The target is a DUF1364 domain-containing protein from Pseudomonadota.

Target sequence: MTDLRKLARGQPCQLRLPGICNHDNETTVLAHVKAGWCGSSKPPDICGIWMCSNCHDVFDGRRYSEYSRTELDAEALRALTQQLVWYVRHGVVRW

Starting nanobody (VHH), numbered sequentially along the chain: QVQLVESGGGLVQAGDSLRVSCAGSGFTFSKVPMGWFRQAPGKEREFVASIPSGGYPLYADSVRGRFTISRDNAESMMYLQMNSLKPEDTAVYYCAAENPYDPSSYFGLEYAYWGQGTQVTVSS

Predicted structure:
């Protein structure tokens, strides 16, 4: 679990917003997904998805897009569930 | 058309080393996360090792310290160096590639392409 941020390096973006995603694996980071009612410090790294720099900026609200918050959150849910399955398949998380 | 072709399998003795190779074509090799899986008779296919386009390789616990995954993006080749082989390593070894940015693929984390496999047999 402590290596989840390093694991994100070189991974494909999982948000892949059309018109936004740069498809540049070298910019990929582990981007934390917050619940709207959390209000606390950053979520644990297990609550993160691999995002390229462009998708990350849009998702976090640093860059404008036509995507609604609801649409962004739906794509994040898809990406998070896919990454959890990936983590189990690759022995990163035991379940 | 995407193609993955494994080679280098064979019959070896326990304790031996073997290197299997995977040649990829029909895609931009350097952008694609790749992996090795294996399947023994009567068992489910299992993860062996993975390597992203640039970064951190992962290994199944059963092979960590014995197997090394690598890739040569210039030659469109992926390798699995298998040392200290055990009879339990006997399986068909499959090369696999994700398809992360193909417009026809919504789920970039699944392995979309698979080779036909190469047999590795380790006798005791």
């Amino acid at each position: 679990m402590t290596d989840l941020r390093k694991l994100a390096r070189g991974q494909p973006c999982q948000l892949r917003l059309p018109g936004i995603c740069n498809h540049d694996n070298e910019t990929t980071v582990l981007a934390h997904v917050k619940a709207g009612w959390c209000g606390s410090s950053k979520p644990p790294d297990i609550c993160g998805i691999w995002m390229c720099s462009n998708c990350h900026d849009v998702f976090d609200g640093r860059r404008y897009s036509e995507y609604s918050r609801t649409e962004l959150d739906a794509e994040a849910l898809r990406a998070l569930t896919q990454q959890l399955v990936w983590y189990v398949r690759h022995g990163v998380v035991r379940w | 058309q995407v193609q993955l072709v494994e080679s280098g399998g064979g019959l070896v003795q326990a304790g031996d080393s073997l290197r299997v190779s995977c040649a990829g074509s029909g895609f931009t090799f350097s952008k694609v996360p790749m992996g090795w899986f294996r399947q023994a008779p009567g068992k489910e296919r299992e993860f062996v090792a993975s390597i992203p386009s640039g970064g951190y390789p992962l290994y199944a616990d059963s092979v960590r310290g014995r197997f090394t995954i690598s890739r040569d993006n210039a030659e469109s080749m992926m390798y699995l160096q298998m040392n200290s082989l055990k009879p339990e390593d006997t399986a068909v070894y499959y090369c696999a590639a994700e398809n992360p940015y193909d417009p026809s693929s919504y789920f970039g984390l699944e392995y979309a392409y698979w080779g036909q496999g190469t047999q590795v047999t380790v006798s005791s």

All structures and outcomes here come from computed predictions of the interface, and no affinity has been measured.

## Variant 1: G54K/Y111F

In the binder, Gly54 of CDR2 grazes the target's Arg9 and Gly10, while Tyr111 of CDR3 packs against and hydrogen-bonds to the target's His90. Is G54K/Y111F predicted to bind at least as well as the baseline, the best design so far?

Result: No, it falls far short, and the starting design remains the baseline. No reliable pose emerges. Lysine adds bulk and charge while phenylalanine removes a hydroxyl, but their effects cannot be separated here.

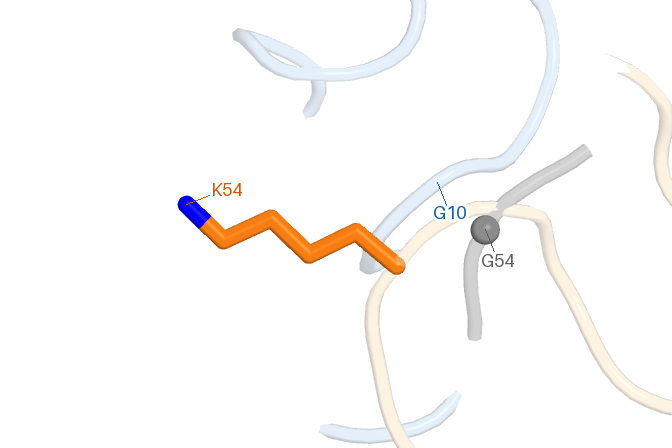
G54K near the target's Gly10, with the old side chain gray, the new one orange and target residues blue. In every panel, a dashed line is a polar contact in that particular model; the text goes by what most predictions agree on, which may be fewer bonds.

## Variant 2: Y101R

The binder's Tyr101, in CDR3, rests on the target's Pro12, Arg16 and His23 and hydrogen-bonds to Asn25 and the Cys13 backbone. What does Y101R do to the predicted strength of the complex?

Result: It weakens it, so Tyr101 stays. Arg101 finds no lasting partner, and the binder's Phe107 leaves the target's Gln82, although a few contacts form elsewhere. A flexible, positive side chain probably makes a poor replacement for a ring lying against the target's own Arg16.

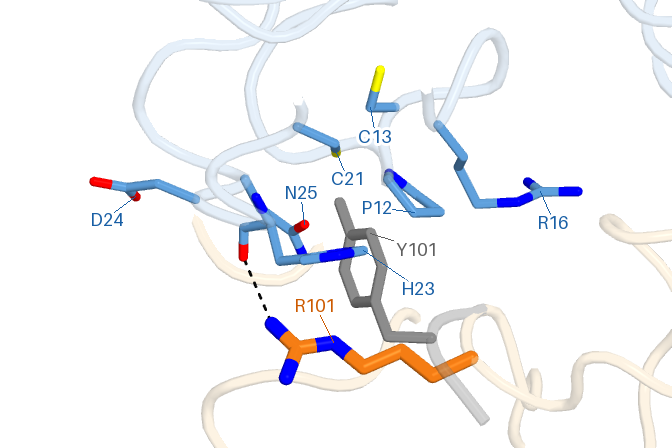
Y101R with the target's Pro12, Cys13, Arg16, His23 and Asn25.

## Variant 3: S105Y

Ser105 in the binder's CDR3 only brushes the target's Arg16. Is the S105Y variant predicted to bind more strongly?

Result: No, it appears comparable and is not kept. Tyr105 makes no consistent contact. The binder's Tyr101 loses several contacts, while its Pro52 and Leu58 gain packing on the target's Gly10 and His90, respectively. These changes may offset one another.

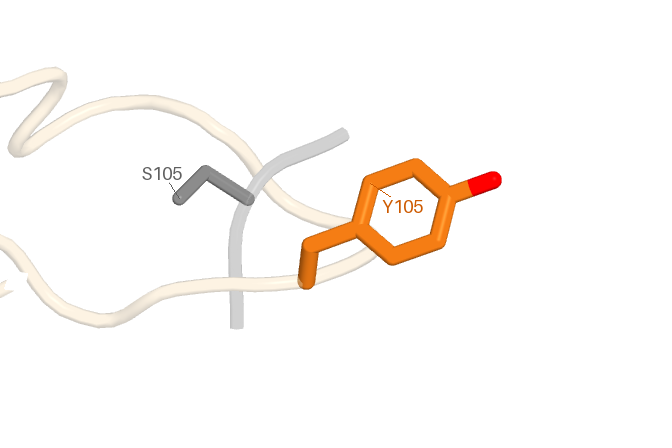
S105Y, with the old binder laid onto the new pose and no target residue close enough to draw.

## Variant 4: P52L/Y111F

The binder's Pro52, in CDR2, skims the target loop from Arg9 to Gln11, and Tyr111 packs and hydrogen-bonds at the target's His90. Does P52L/Y111F improve the modelled fit at the interface?

Result: No, predicted binding worsens greatly, and the baseline stands. The complex cannot be modelled with confidence, so contacts offer no explanation. Both heavy losses so far include Y111F, but neither tests it alone.

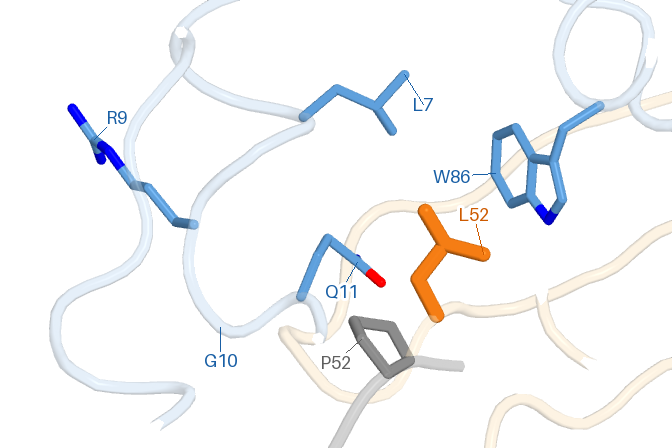
P52L with the target's Leu7, Arg9, Gly10, Gln11 and Trp86.

## Variant 5: P33I

Pro33 in the binder's CDR1 lies against the target's Pro12. Is P33I expected to match or beat the baseline?

Result: No, it falls short and is dropped. Its pose is uncertain. Isoleucine's branched, nonpolar side chain may fit poorly beside the target's Gln11 and Pro12, though no contacts confirm this.

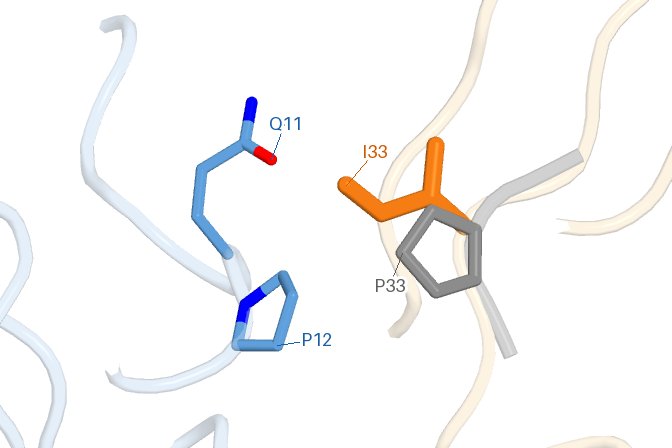
P33I beside the target's Gln11 and Pro12.

## Variant 6: G54K/G55Y/P100Y

In the binder's CDR2, Gly54 lightly touches the target's Arg9 and Gly10, and Gly55 just reaches Arg9. In CDR3, Pro100 rests on the target's Pro12 and hydrogen-bonds through its backbone to Arg16. How does G54K/G55Y/P100Y affect the computed strength of the complex?

Result: It strengthens it, and this variant becomes the baseline. Tyr55 packs on the target's Arg9, Gly10 and Glu26 and hydrogen-bonds to Glu26. Tyr100 keeps the Pro12 contact without the Arg16 bond, and Lys54 has no steady partner. Tyrosine plausibly covers surface that glycine could not reach, but the gain belongs to the three substitutions together.

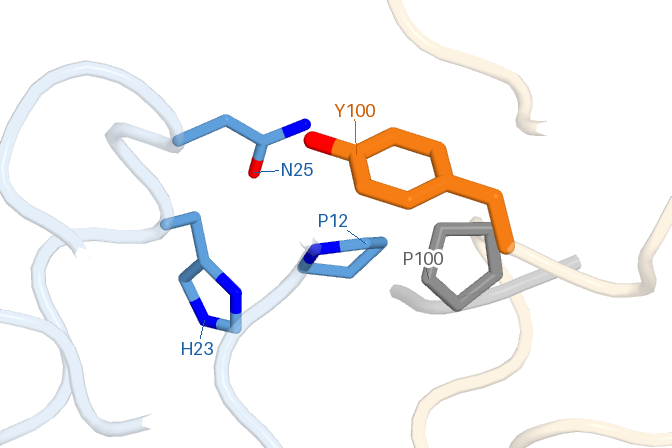
P100Y with the target's Pro12, His23 and Asn25.

## Variant 7: S53R

The binder's Ser53, in CDR2, now hydrogen-bonds to the backbone of the target's Arg9 and sits against Gly10. Is the S53R variant predicted to bind more tightly?

Result: No, it appears to bind far more weakly, so Ser53 stays. There is no dependable pose. Arginine may be too long for a spot so near the target backbone, and it adds positive charge near the target's Arg9 and the binder's Lys54.

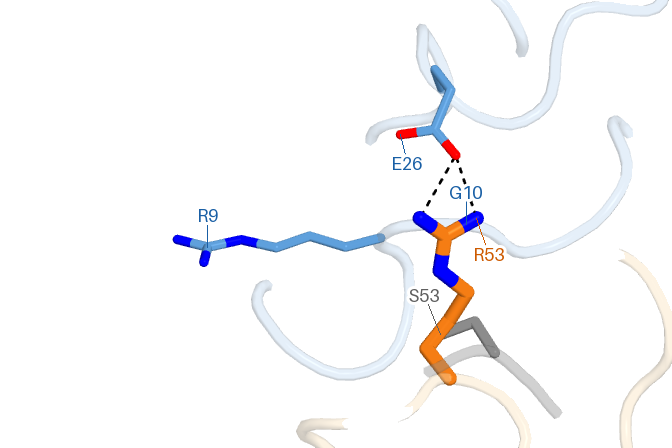
S53R with the target's Arg9, Gly10 and Glu26.

## Variant 8: S105A

In this baseline, the binder's Ser105 packs on and hydrogen-bonds to the target's Arg78, and its backbone bonds to Gln82. Does S105A improve the modelled complementarity?

Result: No, predicted binding is about unchanged, as is the baseline. Ala105 instead makes a backbone hydrogen bond to the target's Arg16. With both tyrosine and alanine tolerated, this side chain seems to matter little.

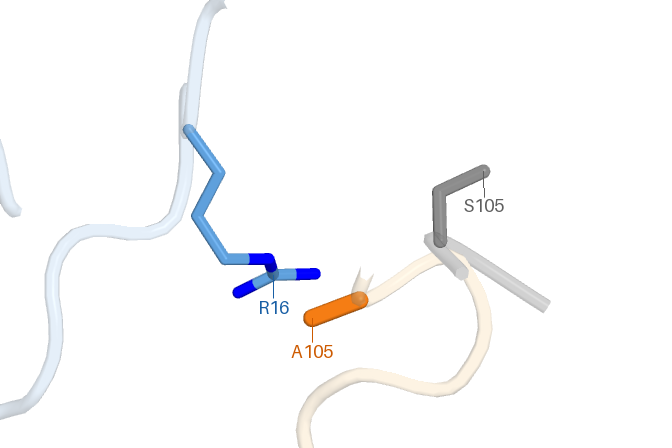
S105A near the target's Arg16, with the old binder laid onto the new pose.

## Variant 9: S53Y/Y55N

The binder's Ser53 contacts the target's Arg9 backbone and Gly10, while Tyr55 covers Arg9, Gly10 and Glu26 and hydrogen-bonds to Glu26. Does S53Y/Y55N reach the baseline's predicted binding?

Result: No, it falls short and is set aside. Tyr53 takes over the packing on Arg9 and Gly10 and the bond to Glu26, while Asn55 holds no stable contact. However, the binder's Pro52, Tyr100 and Tyr111 lose packing on the target's Trp86, Pro12 and Arg89, respectively. Reaching the same patch from another position may shift the whole binder.

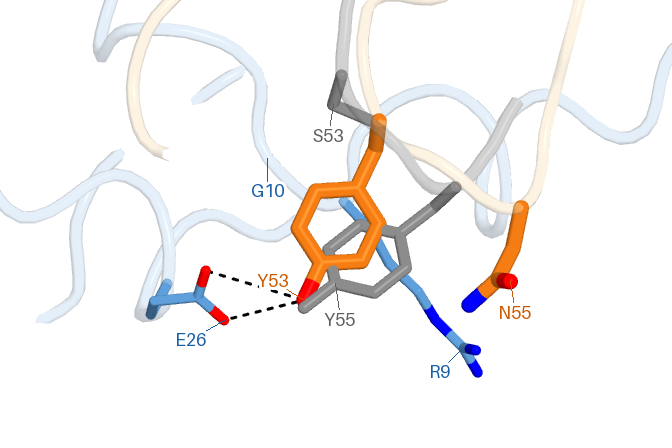
S53Y/Y55N with the target's Arg9, Gly10 and Glu26.

## Variant 10: Y55G/Y100P/Y111G

Three binder tyrosines change here. Tyr55 lies on the target's Arg9, Gly10 and Glu26, Tyr100 on Pro12, and Tyr111 on Arg89 and His90. What does Y55G/Y100P/Y111G do to the modelled complex?

Result: It greatly weakens predicted binding, and all three tyrosines stay. No convincing pose remains. Removing three rings probably strips away too much packing surface, though the cost of each is unknown.

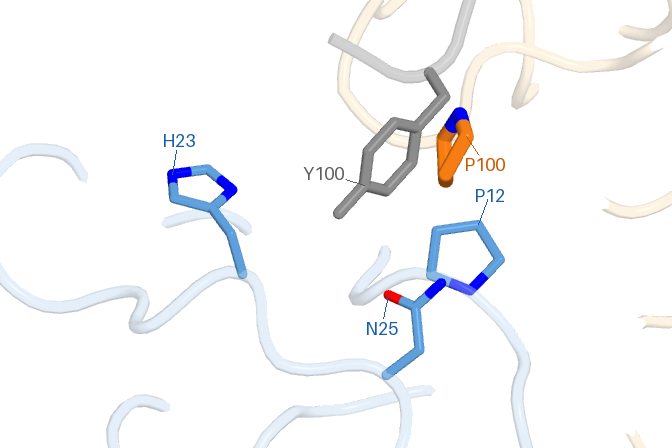
Y100P with the target's Pro12, His23 and Asn25.

## Variant 11: S53T/E98R/G108S

The binder's Ser53 sits at the target's Arg9 and Gly10. In CDR3, Glu98 hydrogen-bonds to the target's Trp86, and Gly108 grazes Arg16 and Gln82. Is S53T/E98R/G108S predicted to bind more strongly?

Result: No, it appears much weaker and is discarded. Arg98 turns to the target's Gln11 and Pro12, while Thr53 and Ser108 make only glancing contact. The binder's Lys54 gains a salt bridge to the target's Glu26, but packing on Trp86, Glu26 and Arg89 is lost elsewhere. Charge reversal is a plausible cause, since arginine cannot accept a hydrogen bond from tryptophan as glutamate does, but it is not tested alone.

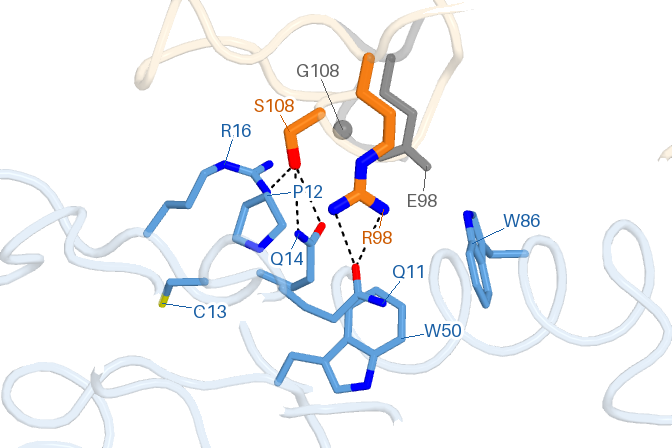
E98R and G108S with target residues including Gln11, Pro12, Arg16 and Trp86.

## Variant 12: P33N/P52L

The binder's Pro33 rests on the target's Pro12, and Pro52 now packs on Gln11 and Trp86. Does P33N/P52L improve the computed fit?

Result: Yes, predicted binding improves greatly, making this the new baseline. Asn33 hydrogen-bonds to the target's Gln11, and Leu52 packs on Leu7 and Trp86. The binder's Lys54 forms a salt bridge with Glu26 and its Tyr100 bonds to Gln14, while Ser53 loosens its hold.

The pair seems to match an amide to an amide and a leucine to a hydrophobic patch, though neither can be credited alone. P52L also appears in the much weaker variant 4, so its effect likely depends on the accompanying residues.

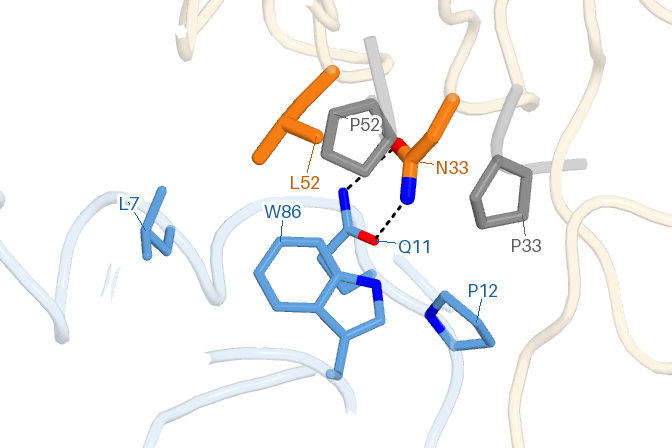
P33N/P52L with the target's Leu7, Gln11, Pro12 and Trp86.

## Variant 13: S50Y/S53N/E98W

In the binder's CDR2, Ser50 just reaches the target's His90, and Ser53 brushes Gly10 and Gln11. Glu98 packs on and hydrogen-bonds to the target's Trp86 and forms a salt bridge with Arg89. Is S50Y/S53N/E98W predicted to be at least as good as the baseline?

Result: No, it falls far short and is not kept. No trustworthy pose is found. Tryptophan cannot form the salt bridge, and two added aromatic side chains may crowd the target's helix around Trp86 and His90.

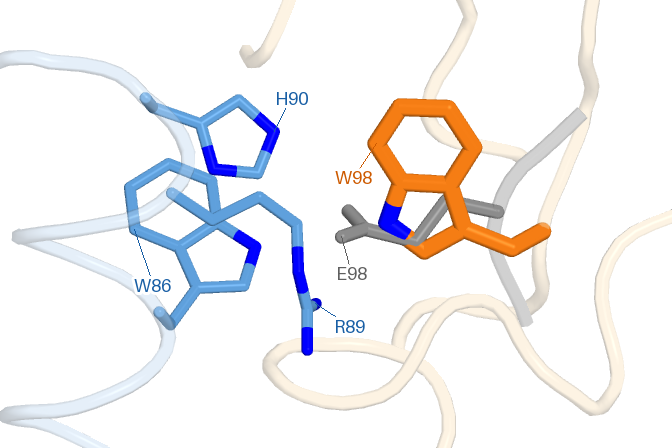
E98W with the target's Trp86, Arg89 and His90, the variant laid onto the earlier design's pose.

## Variant 14: Y111F

The binder's Tyr111 lies against the target's Arg89 and His90 and hydrogen-bonds to His90. What does Y111F alone do to the predicted strength of the complex?

Result: It strengthens it, and the variant becomes the baseline. Phe111 preserves both packing contacts, and the binder's Ser50 and Glu98 now hydrogen-bond to His90. Removing the hydroxyl may free the histidine for these partners. The losses in variants 1 and 4 therefore probably reflect the accompanying substitutions or the earlier interface.

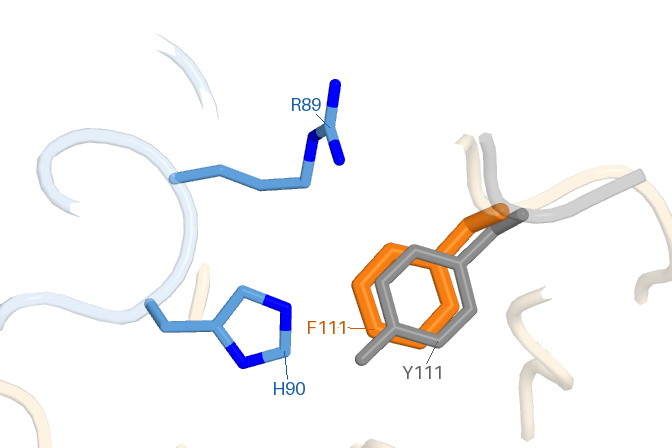
Y111F with the target's Arg89 and His90.

## Variant 15: L52D/Y56R/E98K

The binder's Leu52 packs on the target's Leu7 and Trp86. Tyr56, also in CDR2, lies on Thr2, Lys6 and Leu7 and bonds to the Asp3 backbone, while Glu98 engages Trp86, Arg89 and His90. Is L52D/Y56R/E98K predicted to bind more strongly?

Result: No, it appears far weaker, and the baseline holds. The pose is unreliable, but each substitution could plausibly hurt. Aspartate brings charge to a hydrophobic patch, while arginine and lysine would face the target's positive Lys6 and Arg89.

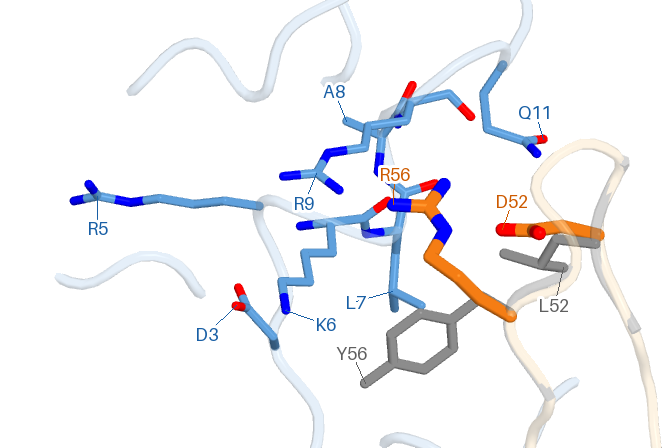
L52D and Y56R with target residues including Asp3, Lys6 and Leu7, the variant laid onto the earlier design's pose.

## Variant 16: L58Y

Leu58 in the binder's CDR2 nestles among the target's Leu7, Trp86, His90 and Val92. Does L58Y improve the modelled complementarity?

Result: No, predicted binding worsens sharply, so Leu58 stays. Tyr58 retains only the Leu7 and Val92 contacts, and the binder's Tyr56 loses the target's Thr2, Asp3 and Leu7. The longer, rigid side chain probably fits this site poorly and displaces its neighbour.

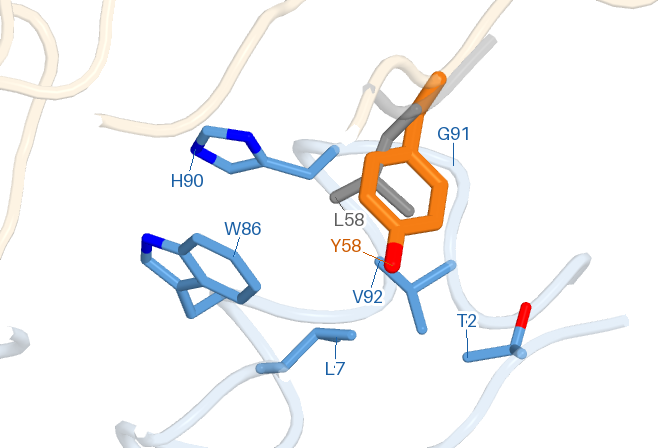
L58Y with target residues including Leu7, Trp86, His90 and Val92.

## What the target wants

The best design is variant 14, carrying P33N/P52L/G54K/G55Y/P100Y/Y111F. It has a confidently modelled interface and is predicted to bind far better than the starting nanobody.

Final sequence: QVQLVESGGGLVQAGDSLRVSCAGSGFTFSKVNMGWFRQAPGKEREFVASILSKYYPLYADSVRGRFTISRDNAESMMYLQMNSLKPEDTAVYYCAAENYYDPSSYFGLEFAYWGQGTQVTVSS

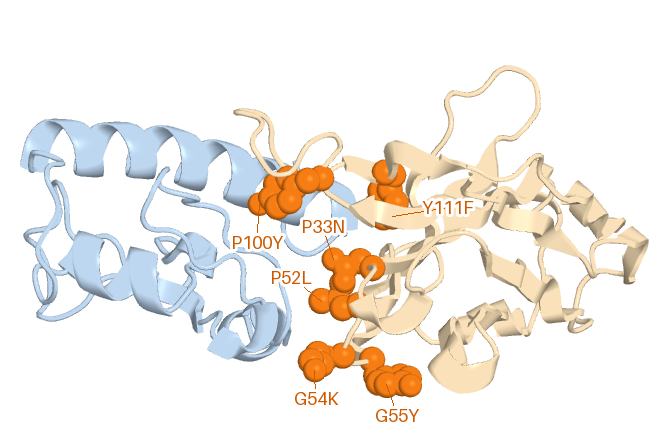
The final complex, with the target pale blue, the binder pale orange and side chains that differ from the start as orange spheres.

The predictions favor hydrophobic packing around the target's Leu7 and Trp86. The binder's Leu52 and Leu58 touch both, Tyr56 covers Leu7, and Leu109 packs on Trp86, Trp50 and Pro12. At the target's Arg89 and His90, they favor a plain aromatic ring at binder position 111, with acidic Glu98 and small, polar Ser50 supplying hydrogen bonds.

Polar partners complete the modelled interface. The binder's Asn33 meets the target's Gln11, Lys54 pairs with Glu26, and framework Asp61 pairs with Arg94. The binder's Tyr100 lies on Pro12 and bonds to Gln14 and Arg16, and the CDR3 backbone also holds Arg16. Tyr55 is retained but has no steady contact in the final model, and position 105 appears tolerant.

The predictions argue against tyrosine at binder position 58, arginine at 53 or 101, and isoleucine at 33. Every variant that replaces Glu98 or enlarges Ser53 also fares worse, although most carry other changes too, so the safer choice is to keep an acid at 98 and a small side chain at 53.